Mutations in a minibinder against a Sphingomonas thioredoxin-like protein

The target was a thioredoxin-like fold domain-containing protein from Sphingomonas.

Target sequence: MRLFLSLAALGLAVAAGSAQSAQAQHKGVNWASHITQTPAGAYVIGNPAARVKLVEYVSYTCPHCAVFTTESAPVLKGQMVRSGSTSIEIRHFIRDRLDLAAALIARCGGAGKFAGLSDTIFAQQRDWLKRGMEFDQANGQRIAAYPAAAQMRAEADGSGLTAIGKSAGLSDAQITACLSDRAATDRIVAMTTAAPDSIEGTPGFFINGKQAMGVFTWDKLLPLLRAGGAR

Starting minibinder: MSLSDEELRELLREFEEFRRKVKGSLPLSDETLEEMMKEMKKAFRKNPEARRQFRDFIRSFPKSGSLFTFLQDFRYFRRLLRR

All structures here were predicted, and every verdict on binding was computed from their interfaces rather than measured.

The first variant, Leu28Ser, was a far poorer predicted binder than the starting design. Leu28, in a binder loop, had rested against the target's Val189 while its backbone hydrogen-bonded to the target's Arg182. With serine, the binder could not be placed reliably. Since serine retains the backbone groups, loss of the nonpolar side chain was the likelier cause.

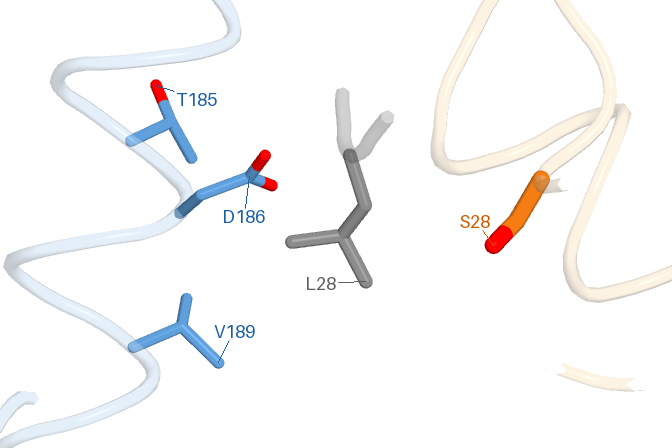
Leu28Ser is laid onto the earlier pose, with the old side chain gray, the new one orange, and target residues Thr185, Asp186 and Val189 blue. Dashes in these pictures mark polar contacts in a single prediction; the description keeps to bonds found in a majority of the models.

Pro27Val, in the same loop, was predicted to impair binding. The proline had lain against target Thr185, and the valine variant found no dependable position. Both residues are nonpolar, so the shape of the proline ring or its restraint of the backbone may have mattered.

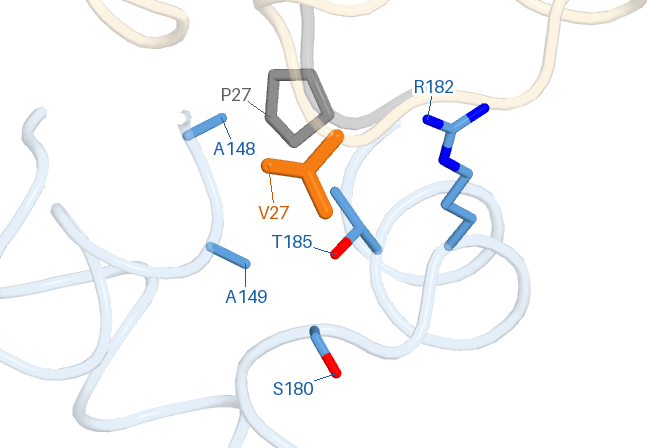
Pro27Val is shown with target residues Ala148, Arg182 and Thr185.

The combination of Pro27Ala, Ser64Gly and Phe68Lys gave much weaker predicted binding. It altered the proline beside target Thr185, a loop serine touching target Ala144, and a helix 4 phenylalanine lying on target Ile94 and Arg95. The resulting complex was uncertain. Looser loops and the exchange of an aromatic ring for a charge were both plausible costs, but could not be separated.

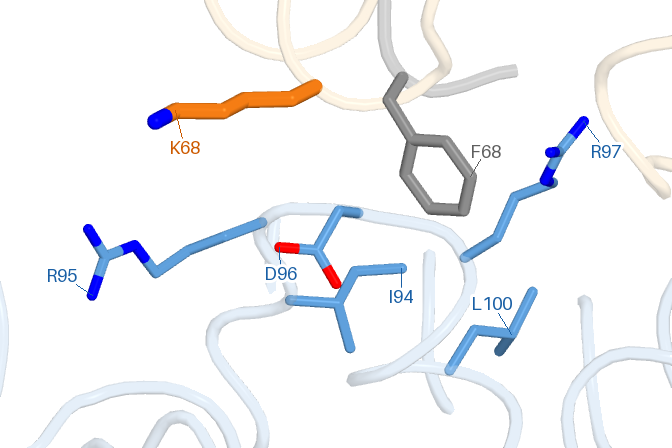
Phe68Lys is shown with target residues Ile94, Arg95, Asp96, Arg97 and Leu100.

Leu28Gln underperformed the starting design in silico by a wide margin, with no trustworthy binding arrangement. Glutamine is much closer to leucine in size than serine is, which suggested that target Val189 called for a nonpolar partner and that bulk alone was insufficient.

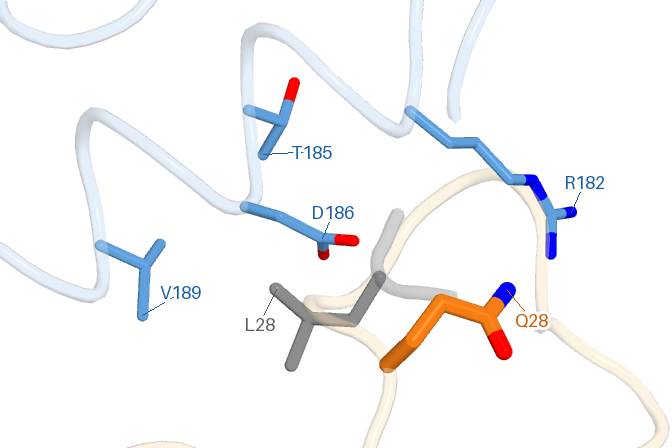
Leu28Gln is overlaid on the earlier pose beside target residues Arg182, Thr185, Asp186 and Val189.

Leu28Ile was predicted to improve binding, and this variant became the working design. Like leucine, isoleucine made the backbone hydrogen bond to target Arg182 and sat against target Val189. The unchanged partners did not explain the gain, although branching nearer the backbone may have steadied the loop while preserving the hydrophobic contact.

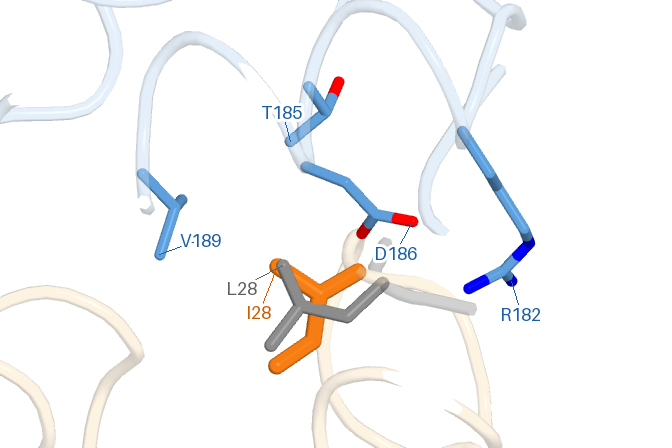
Leu28Ile is shown with target residues Arg182, Thr185, Asp186 and Val189.

With Met36Lys, Leu67Arg and Phe68Asp added to the working design, predicted affinity was far lower. The binder's Met36, in helix 2, had grazed target Val189 and Thr193. In helix 4, Leu67 had met target Val189, and Phe68 had covered the target stretch from Ile94 to Arg97. No reliable complex emerged, perhaps because charged groups are costly to strip of water, though no single mutation could be blamed.

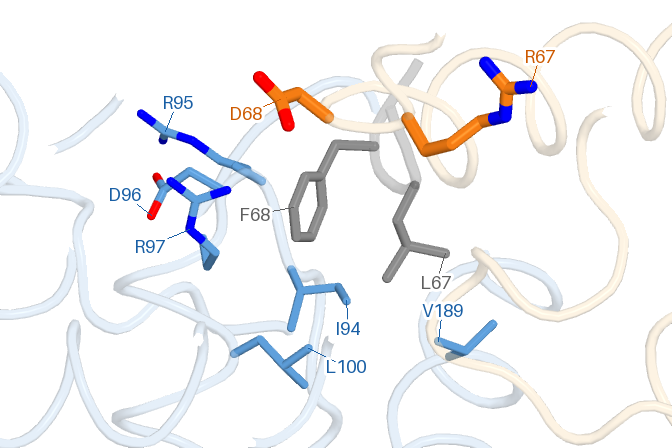
Leu67Arg and Phe68Asp are laid onto the earlier pose near target residues Ile94 to Arg97, Leu100 and Val189.

Leu67Val made a poorer predicted binder than the working design. Leucine had reached target Val189, whereas the shorter valine held no consistent contact, and the binder's Leu71 also lost touch with target Ile94. Shortening one side chain thus appeared to loosen the packing a helical turn away.

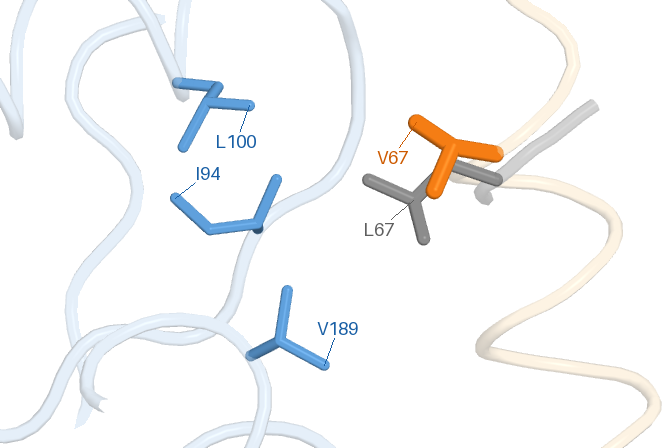
Leu67Val is shown with target residues Ile94, Leu100 and Val189.

Phe68Tyr, Leu71Tyr and Arg75Asn, all in helix 4, were together predicted to impair binding severely. Binder residues Phe68 and Leu71 had shared target Ile94, with Leu71 also meeting Val189. The binder's Arg75 had lain along target Phe93, Thr193 and Ala195 and hydrogen-bonded to the target backbone at Thr192, Ala195, Pro196 and Ile199. The variant's placement was uncertain. Asparagine was probably too short to span that network, and the tyrosines may have crowded the nonpolar patch, but neither effect was isolated.

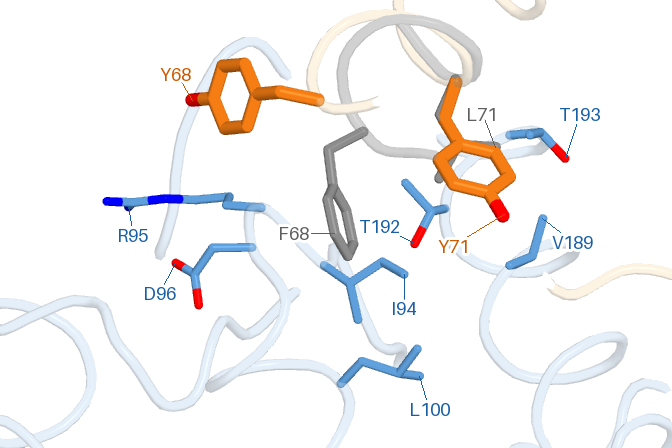
Phe68Tyr and Leu71Tyr are overlaid on the earlier pose with target residues including Ile94, Leu100, Val189 and Thr193.

Phe70Leu, Leu71Ile and Arg78Lys, also in helix 4, gave far stronger predicted binding, and all three joined Ile28 in the working design. Ile71 kept the contacts with target Ile94 and Val189 and added Thr193. Binder position 70 had no lasting target contact before or after. Lys78 only brushed target Thr193, where arginine had brushed Ala194 too. The broader packing of Ile71 was the most visible change, but the gain belonged to the set.

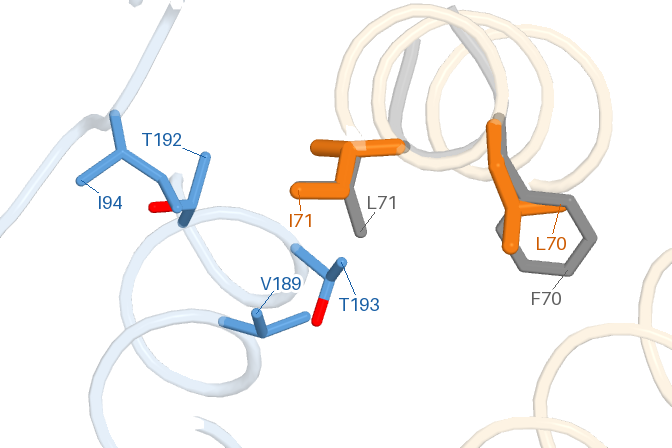
Leu71Ile and Phe70Leu are shown with target residues Ile94, Val189, Thr192 and Thr193.

Thr32Gln, in helix 2, lowered predicted affinity. Threonine had both touched target Asp186 and hydrogen-bonded to it, while glutamine kept the contact without the bond. The short hydroxyl side chain probably met the carboxylate at a distance that suited the longer amide poorly.

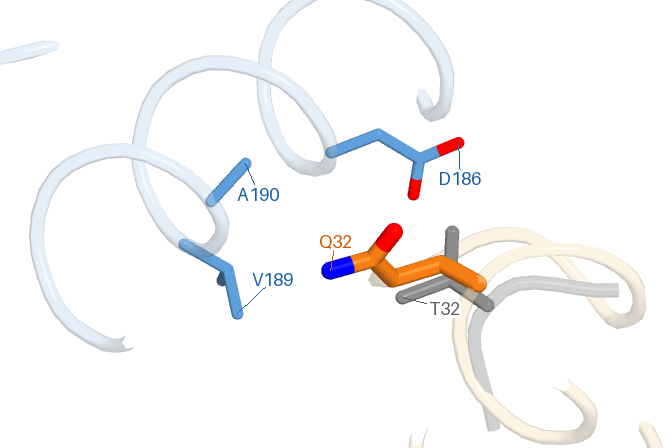
Thr32Gln is shown with target residues Asp186, Val189 and Ala190.

A variant carrying Ser29Asn, Thr32Asn and Phe68Lys greatly underperformed in silico. The binder's Ser29, in the loop, and Thr32 had both hydrogen-bonded to target Asp186, while its Phe68 had spread across target Ile94 to Arg97 and Leu100. No dependable complex was predicted. Removing the hydroxyls and the ring presumably disturbed separate anchors at once, in unknown proportions.

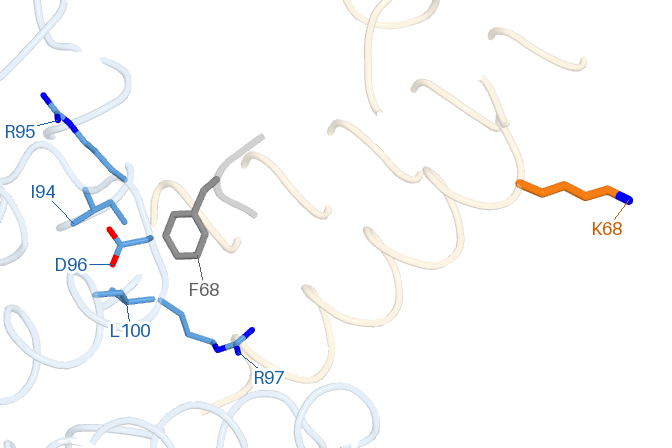
Phe68Lys is laid onto the earlier pose beside target residues Ile94 to Arg97 and Leu100.

For Ser29Tyr, Leu67Val and Arg75Tyr together, predicted binding was much weaker, and the binder's position was unresolved. The mutations replaced the small serine bonded to target Asp186, the leucine against target Val189, and the arginine bonded to the target backbone around Ala195. Leu67Val had already been unfavorable alone. The tyrosines may have added to the cost, being too bulky to mimic serine and unable to donate hydrogen bonds as arginine does.

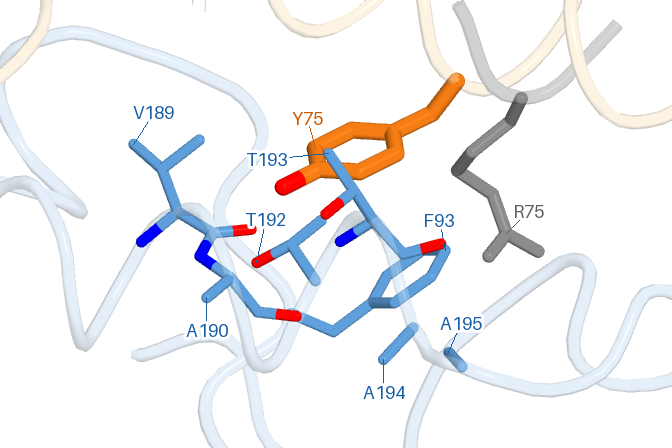
Arg75Tyr is overlaid on the earlier pose among target residues including Phe93, Thr192, Thr193 and Ala195.

Pro27Lys produced a far poorer predicted binder. In the working design, the proline had nestled among target Leu100, Ala148 and Thr185, and with lysine no convincing arrangement remained. A flexible, charged chain seemed ill suited to this largely nonpolar niche, and the earlier valine result also pointed to a need for the ring itself.

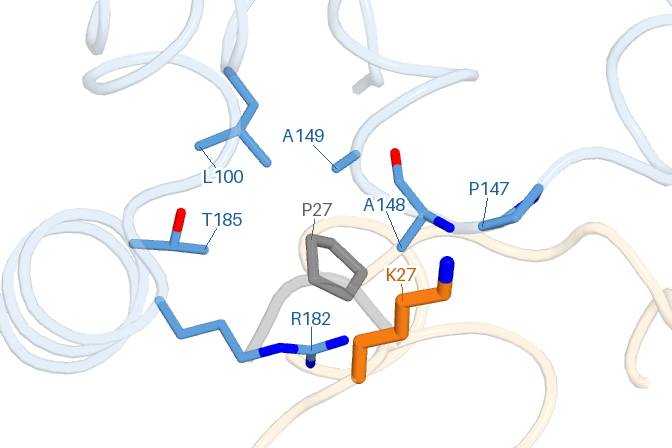
Pro27Lys is laid onto the earlier pose near target residues Leu100, Ala148, Arg182 and Thr185.

Ser25Glu outperformed the working design in silico and was carried forward. Serine and glutamate at this loop position both made only glancing contact with target Ala148, so the contacts did not account for the gain. An effect on loop shape or longer-range electrostatics remained conjecture.

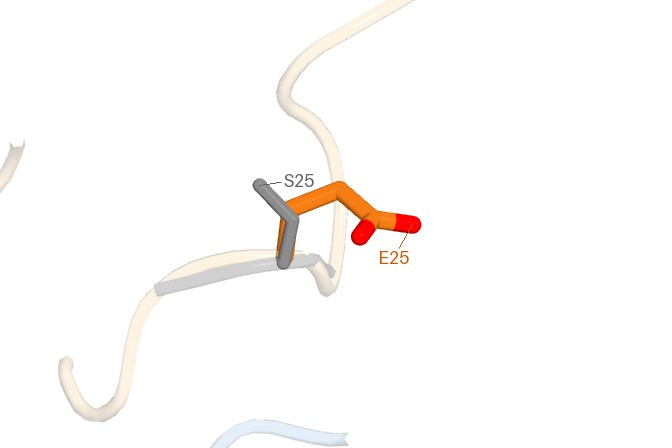
Ser25Glu is shown with no target residue close enough to be drawn.

Thr32Gln, tried again with Glu25 now present, gave far lower predicted affinity. The binder shifted, and Gln32 left target Asp186 to skim Thr193 and Ala194. Binder residues Gly24 and Leu26 lost their backbone hydrogen bonds to target Arg182. The binder's Pro27 gave up target Ala148 and gained Asp186 and Val189, while its Ile28 gained target Thr193. These new contacts evidently did not compensate. Both glutamine variants lost the bond to Asp186, suggesting that it helped hold the binder in place.

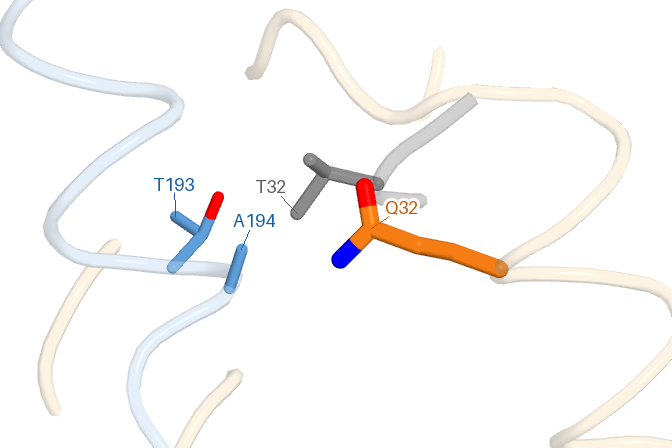
Thr32Gln is shown with target residues Thr193 and Ala194, with the old binder laid onto the new pose.

Val22Thr, in helix 1, was predicted to impair binding and was not kept. Neither residue had a persistent target contact, so the interface offered no explanation. The added hydroxyl might have disturbed the binder's own packing.

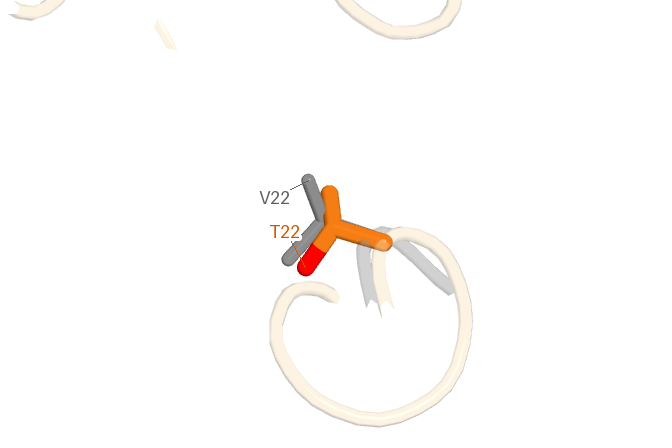
Val22Thr is shown without target residues, none being near enough to draw.

The best design overall carried Ser25Glu, Leu28Ile, Phe70Leu, Leu71Ile and Arg78Lys. It was a far better predicted binder than the starting design, and its interface was modelled with confidence.

Final sequence: MSLSDEELRELLREFEEFRRKVKGELPISDETLEEMMKEMKKAFRKNPEARRQFRDFIRSFPKSGSLFTLIQDFRYFKRLLRR

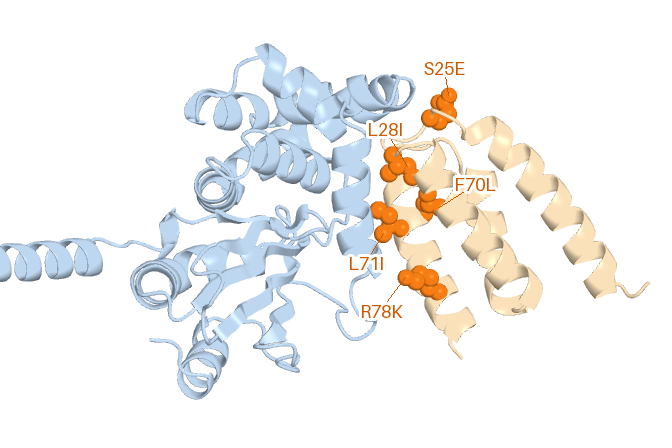
The whole final complex is shown with the target pale blue, the binder pale orange, and side chains that differ from the start as orange spheres.

The predictions favored a binder that engaged the target helix from Arg182 to Thr193 along with its neighboring loops. In the binder's loop, the backbones of Gly24, Leu26 and Ile28 hydrogen-bonded to target Arg182. Proline was preferred at binder position 27, and position 28 called for a branched hydrocarbon against target Val189, with isoleucine ahead of leucine. Small hydroxyl side chains at binder positions 29 and 32 suited target Asp186, although only position 32 was tested alone.

Along binder helix 4, the favored designs had leucine at 67, phenylalanine at 68 over target Ile94 to Arg97, and an aliphatic residue at 71 between target Ile94 and Val189. They kept Arg75 bonded to the target backbone around Ala195. Evidence for positions 68, 71 and 75 came only from combined mutations. The binder's Met36 also met target Val189, its Phe74 met Thr193, and its Arg79 and Arg82 met Asp197, the latter through a salt bridge, though these last three binder residues were never varied. The predictions argued against putting polar or charged groups at the nonpolar contacts, replacing Pro27, shortening Leu67, or exchanging the hydroxyls that faced target Asp186 for larger side chains.